# Designing a minibinder against a Flavobacteriaceae pathogenicity island protein

The target is a pathogenicity island protein from Flavobacteriaceae, or possibly one domain of it. The site is largely helical and mixes hydrophobic, polar and charged side chains. The binder has 67 residues, arranged as two helices joined by a loop.

Target sequence: MYKITAKDIKQFLFNEDNGFLIKYHTMDGIDLVLLDKLYDILEELKMDWKYKENVPKDILHYLMTVVPGLYHDLELYKDDEETYYIYNELIYNLSIAIEMCLNPDINDPHYNTPLKELGD

Starting binder sequence: MKESEKKEKKEKLKKQYLEAGDMGKELFDELVDNLDFSKSSDAEVLKVLKEFAKEYIKLMNKVLKKQ

Predicted complex (target, then binder):
Amino acid sequence: MYKITAKDIKQFLFNEDNGFLIKYHTMDGIDLVLLDKLYDILEELKMDWKYKENVPKDILHYLMTVVPGLYHDLELYKDDEETYYIYNELIYNLSIAIEMCLNPDINDPHYNTPLKELGD
Amino acid sequence: MKESEKKEKKEKLKKQYLEAGDMGKELFDELVDNLDFSKSSDAEVLKVLKEFAKEYIKLMNKVLKKQ
Repeated sequence: MYKITAKDIKQFLFNEDNGFLIKYHTMDGIDLVLLDKLYDILEELKMDWKYKENVPKDILHYLMTVVPGLYHDLELYKDDEETYYIYNELIYNLSIAIEMCLNPDINDPHYNTPLKELGD
Repeated sequence: MKESEKKEKKEKLKKQYLEAGDMGKELFDELVDNLDFSKSSDAEVLKVLKEFAKEYIKLMNKVLKKQ
């Protein structure tokens, strides 16, 4: 595979059987192997986009669904206080990674990202 | 909870989330279709992305019928 496509990201996130967001939403939790692969995908996209004027809109769409989806369903895990806390931190860190992928000039981890505000 | 009830709930959640994802694509296209990226400032683009994220949460609430 020469480039990550929007179809690749859709399948990674939304595959009916093993999609990253599907597993999370159906109470299989944040799959840490898939999370690690997502960071690899973000790094590859970040390197591909570093000097490009435009980012593919269809890829942008899928990346923008990740944090809202994770925060929306975080309450499904609220009865497990330790997991809830860990997932909240994982989602926060992922929100920063996605923002840095889209805007590589972000140098401050306290930068007001629109994705972090959804956790409220 | 019975094992069969857990499986049925899990399949329902899966189907609802897939539906939300498909509807989210339509929502994103609608919001972005009205935005001219060649003429828009970074601030305007970020505002639209924030609006999508907020509207997507509302869409998930509607589809999942959170009680």

Every structure and outcome here is a computed prediction, unverified by experiment. Each mutant is compared with the parent sequence, meaning the best design so far.

## L49F and L64M

Q: Would you keep the L49F, L64M mutant or drop it?

A: Predicted binding barely shifts, so the parent sequence stays. In the binder's second helix, Leu49 rests against target Leu60 and Met64, and Leu64 against target His25 and His72. Both replacements are hydrophobic too, but the mutant's placement is uncertain, so the tie says little about either.

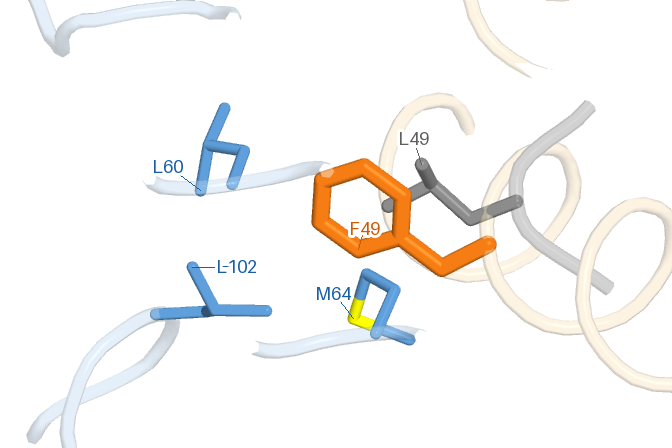
L49F near target Leu60, Met64 and Leu102, with the old side chain gray, the new one orange and target residues blue. Throughout, dashed lines are the polar contacts of just the one model drawn; the text counts only contacts that most of the models share.

## F28D

Q: With F28D, would you call the result a stronger or weaker binder?

A: Weaker, by prediction. Phe28, in the binder's first helix, lies against target Leu60 and His61. The mutant has no reliable pose, but a short, charged aspartate is probably a poor substitute for a ring covering that surface.

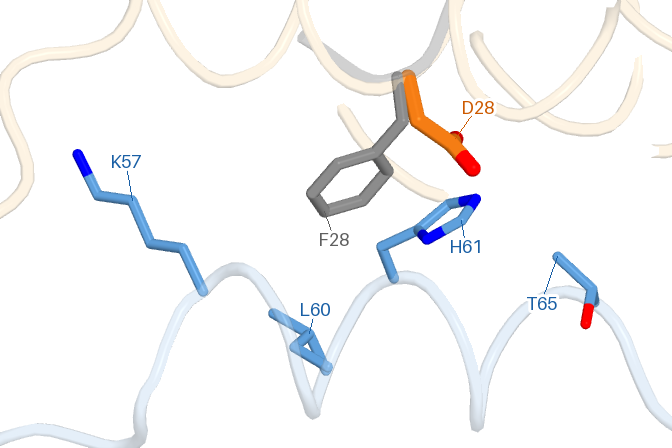
F28D, overlaid on the parent's pose, with target Lys57, Leu60, His61 and Thr65.

## L13F

Q: Would L13F bind the target better or worse than the parent sequence?

A: Worse, in the model. Binder Leu13, in the first helix, has a hydrogen bond to target His25 involving the backbone. A rigid ring may fit poorly here, though the mutant's position is too uncertain to tell.

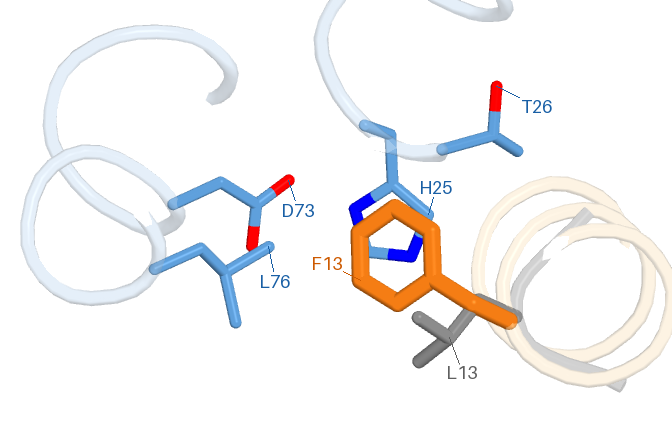
L13F, overlaid on the parent's pose, with target His25, Thr26, Asp73 and Leu76.

## L18N

Q: Is L18N a mutation to keep or to drop?

A: Drop it; predicted binding suffers. Leu18, in the binder's first helix, touches target Phe14, Glu16 and Ile22. The new contacts cannot be read reliably, but polar asparagine likely suits this mostly greasy patch less well.

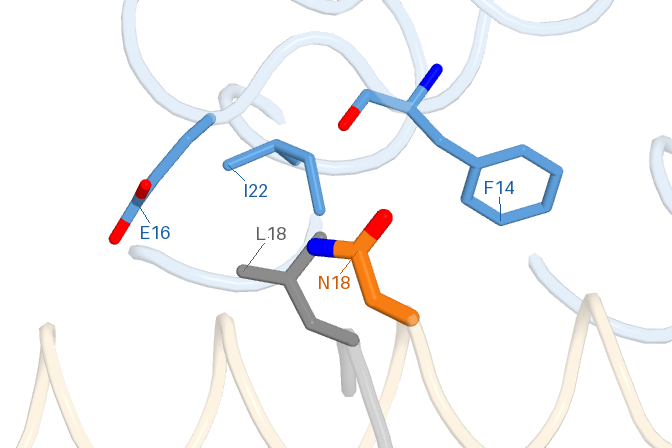
L18N beside target Phe14, Glu16 and Ile22.

## K50Y

Q: Does K50Y make a stronger or weaker binder?

A: Much stronger, the model predicts, and this becomes the parent sequence. Lys50, in the binder's second helix, touches target Pro114 and forms a salt bridge with Glu117. Tyrosine gives up the bridge but spreads across target Met64, Glu99, Pro114 and Leu115. Binder Leu46 also gains contact with target Leu102, and binder Ala53 with target Pro68. Covering this surface with a ring seems worth more than the charge pair.

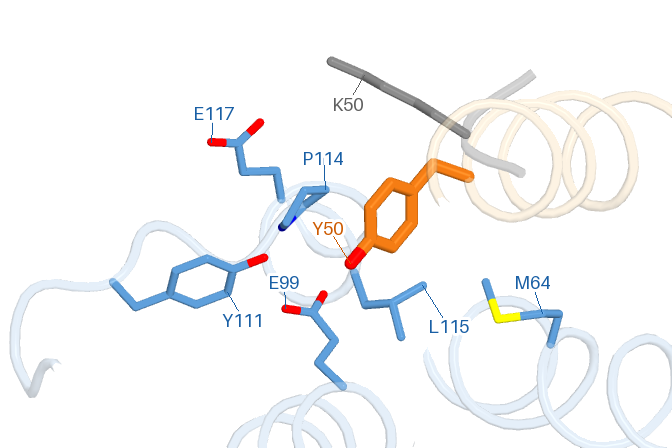
K50Y among target Met64, Glu99, Tyr111, Pro114, Leu115 and Glu117.

## A53Q

Q: Would A53Q bind better or worse than the parent sequence, which now carries Tyr50?

A: Worse, as computed. Ala53, in the binder's second helix, touches target Pro68. Glutamine reaches further, adding target Met64, Leu115 and Leu118 and hydrogen bonding to the Met64 backbone, while a like-charge approach elsewhere disappears. Yet binder Tyr50 loses target Met64, and binder Leu46 loses target Leu102. The larger side chain may gain its contacts at its neighbours' expense.

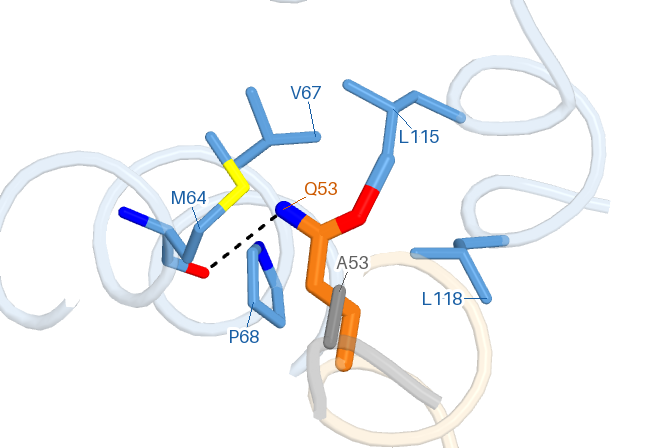
A53Q with target Met64, Val67, Pro68, Leu115 and Leu118.

## V32T

Q: Would you keep V32T or drop it?

A: Either way; predicted binding is about the same, and the parent sequence stays. Val32, in the binder's first helix, only grazes target Lys57. The similarly shaped threonine packs against it and hydrogen bonds with it, and binder Glu11 no longer sits close to the like-charged target Glu16. These apparent gains bring no clear benefit, perhaps because water competes for such hydrogen bonds.

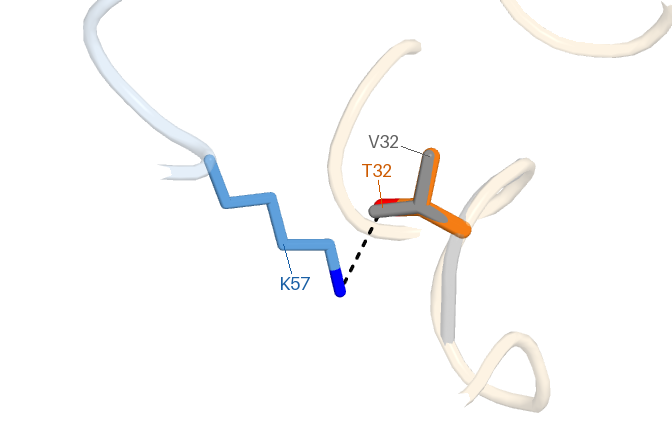
V32T next to target Lys57.

## F52Y

Q: If F52Y is made, is the binder stronger or weaker?

A: Weaker, by prediction. Phe52, in the binder's second helix, lies against target His61, Met64 and Thr65. Tyrosine keeps the His61 and Met64 contacts and hydrogen bonds to Thr65, but binder Met60 loses touch with target Pro68. Making room for the hydroxyl may disturb the packing further along the helix.

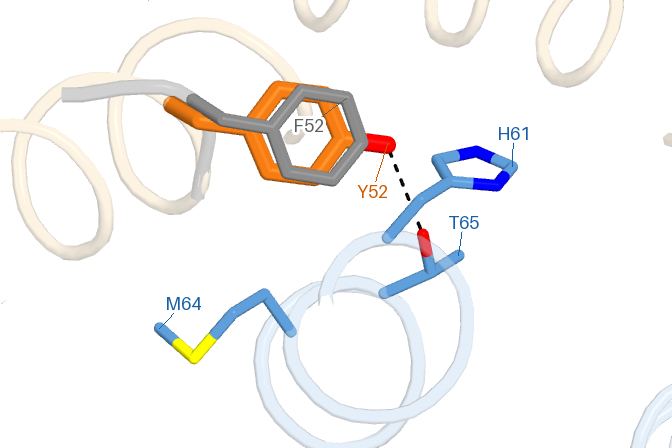
F52Y with target His61, Met64 and Thr65.

## K25L and N61Q

Q: Would the K25L, N61Q mutant bind better or worse than the parent sequence?

A: Far worse, in the model, with no dependable pose. Binder Lys25, in the first helix, forms a salt bridge with target Asp58 and touches His61. Binder Asn61, in the second, hydrogen bonds to target His72. Leucine cannot pair with a charge, and glutamine may overreach, but their effects cannot be separated.

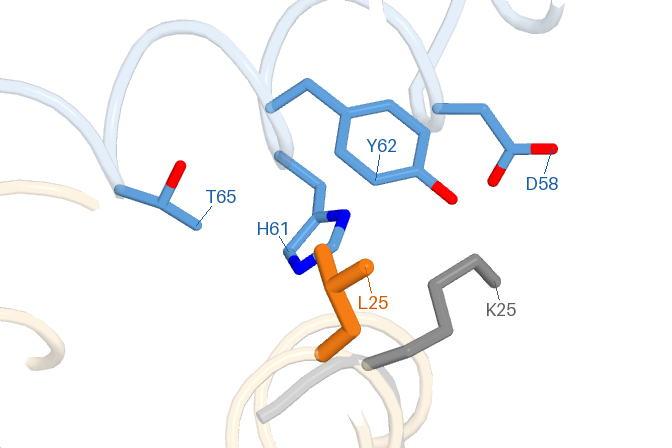
K25L, overlaid on the parent's pose, with target Asp58, His61, Tyr62 and Thr65.

## F52L and A53F

Q: Would you keep F52L with A53F, or drop the pair?

A: Drop it; predicted binding falls sharply. The pair removes the binder's ring from target His61, Met64 and Thr65 and adds one where alanine meets target Pro68. No trustworthy pose emerges. Crowding at position 53 would fit the A53Q result, but either mutation could be responsible.

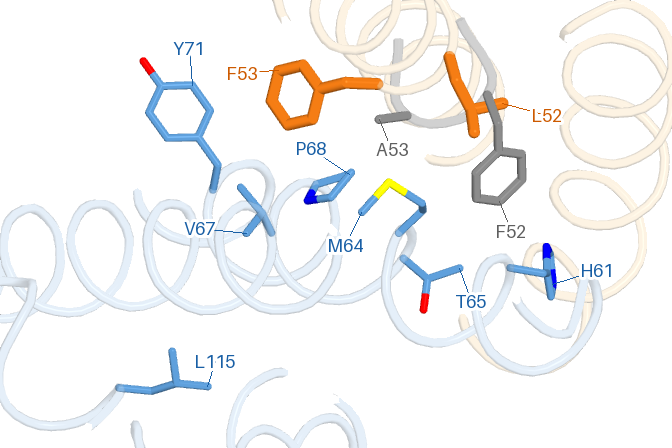
F52L and A53F with target His61, Met64, Thr65, Val67, Pro68, Tyr71 and Leu115.

## N61Y

Q: Would you expect N61Y to give a stronger or weaker binder?

A: Much weaker, as computed. A bulky ring replaces the small binder amide that hydrogen bonds to target His72. The mutant cannot be placed with confidence, but tyrosine probably cannot reproduce that bond's geometry.

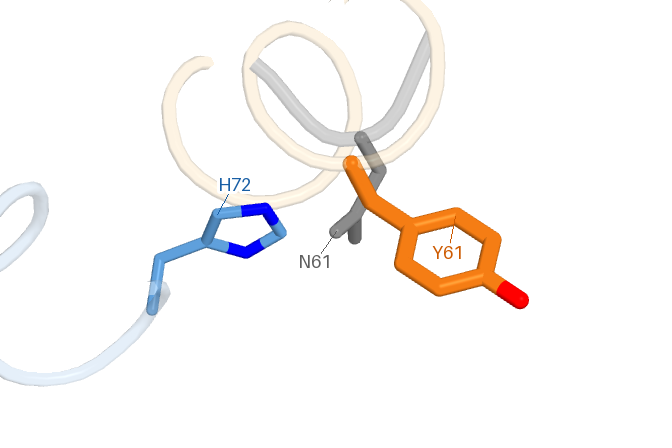
N61Y beside target His72.

## L46Y and Y50K

Q: Would the L46Y, Y50K mutant bind better or worse than the parent sequence?

A: Far worse, by prediction, and its pose is uncertain. Binder Leu46, in the second helix, touches target Leu102 and Asn103, while Tyr50 covers target Met64, Glu99, Pro114 and Leu115. Restoring lysine undoes the earlier gain, which could explain much of the fall. The effect of Tyr46 alone is unknown.

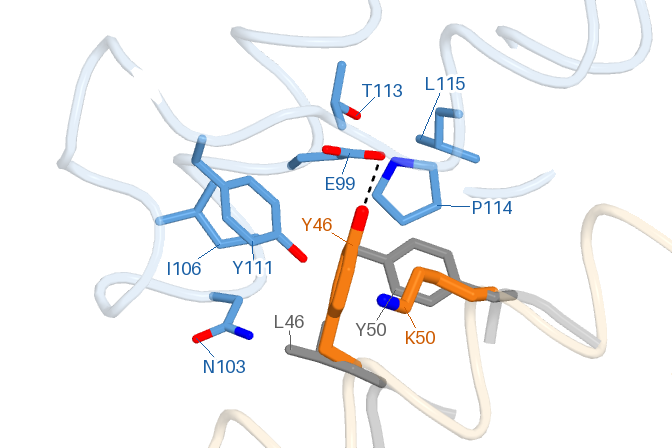
L46Y and Y50K with target Glu99, Asn103, Ile106, Tyr111, Thr113, Pro114 and Leu115.

## N61K

Q: Would you keep N61K or drop it?

A: Drop it; predicted binding suffers badly, and no reliable pose is found. Lysine can donate hydrogen bonds, but it is long and charged. Together with the tyrosine and glutamine mutants, this suggests that target His72 favors the short reach of binder Asn61.

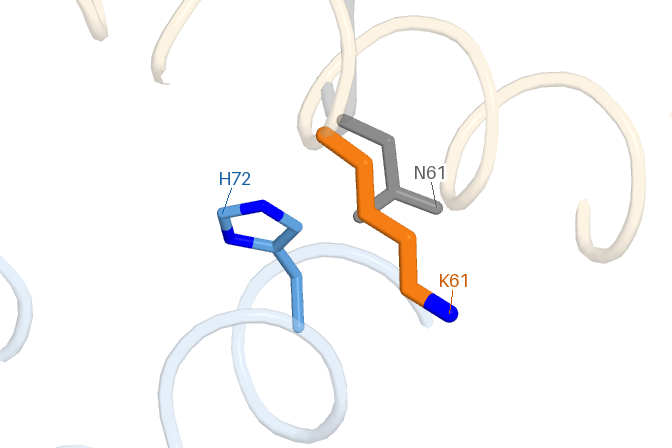
N61K beside target His72.

## L35E

Q: Is the L35E mutant a stronger or weaker binder?

A: Much weaker, in the model, with no settled placement. Leu35, in the binder's loop, has a backbone hydrogen bond with target Lys57. Glutamate has the same backbone, so that contact does not explain the loss. The leucine may help hold the binder's own shape.

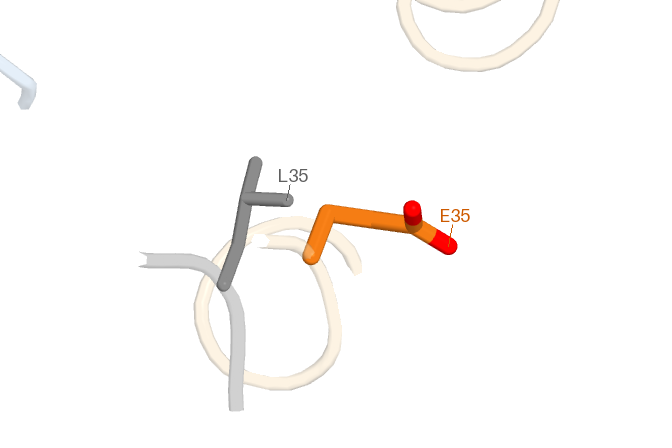
L35E, with no target residue close enough to be drawn.

## K10E

Q: Would K10E bind better or worse than the parent sequence?

A: Far worse, as computed. Lys10, in the binder's first helix, rests on target Thr26 and forms a salt bridge with Asp28. The mutant's pose is uncertain, but reversing the charge likely turns attraction into repulsion.

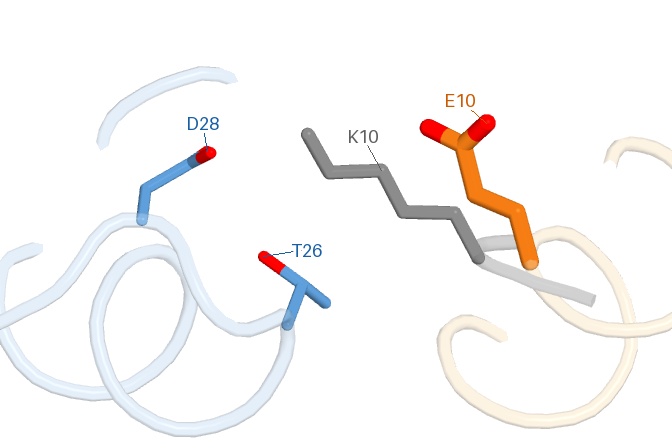
K10E, overlaid on the parent's pose, with target Thr26 and Asp28.

## L13M and F37V

Q: Would you keep L13M with F37V, or drop the pair?

A: Keep it; predicted binding improves greatly. Binder Leu13 by now only brushes target His25 and Thr26, whereas methionine packs against both. In the binder's loop, Phe37 touches target Lys57 and Leu60, and valine retains only Lys57. Binder Lys14 also gains target Thr26, and binder Ile57 gains target His72. Flexible methionine may fit where phenylalanine did not, or the smaller loop residue may let the helices settle; neither mutation can be credited alone.

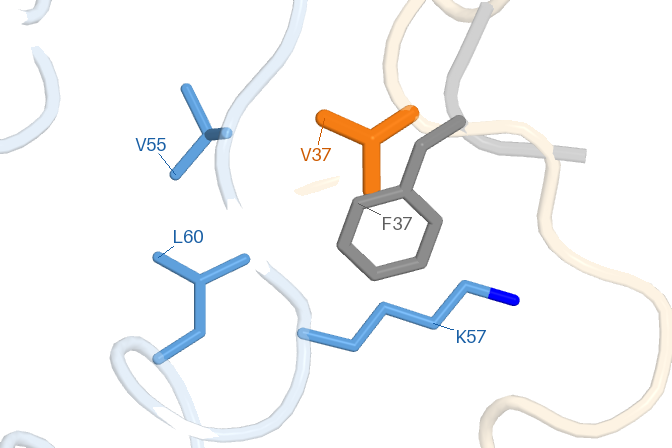
F37V with target Val55, Lys57 and Leu60.

## What this target wants from a binder

The best design carries K50Y, L13M and F37V. Its predicted binding is far better than the starting design's, and its interface is modelled with confidence.

Final binder sequence: MKESEKKEKKEKMKKQYLEAGDMGKELFDELVDNLDVSKSSDAEVLKVLYEFAKEYIKLMNKVLKKQ

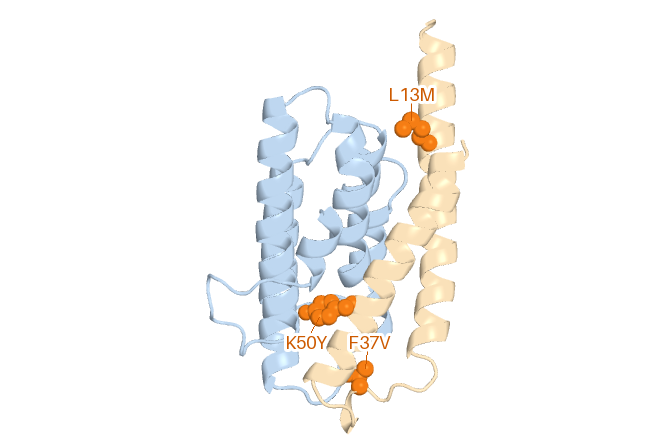
The final complex, with the target pale blue, the binder pale orange and side chains that differ from the start as orange spheres.

Along the binder's first helix, the predictions favor hydrophobic residues: Leu18 against target Phe14 and Ile22, and Phe28 against target Leu60 and His61. Tyr17 covers target Phe14, Leu21, Ile22 and His25, though it is never varied. They also favor a positive charge at position 10, facing target Asp28, and possibly at 25, facing target Asp58. Met13 and the loop's Val37 are supported as a pair.

Along the second helix, they favor tyrosine at 50, which in the final model packs against target Glu99, Pro114 and Leu115 and hydrogen bonds to Glu99. They also favor phenylalanine at 52, a small residue at 53, and asparagine at 61 for target His72. Binder Tyr56, Ile57 and Met60, also unvaried, surround target Pro68.

The predictions argue against polar replacements at binder positions 18 and 28, glutamate at 10 or 35, phenylalanine at 13, and larger side chains at 53 or 61. An added hydrogen bond is not enough by itself: at positions 32, 52 and 53 it brings no predicted gain, and at 52 and 53 it comes with lost packing elsewhere.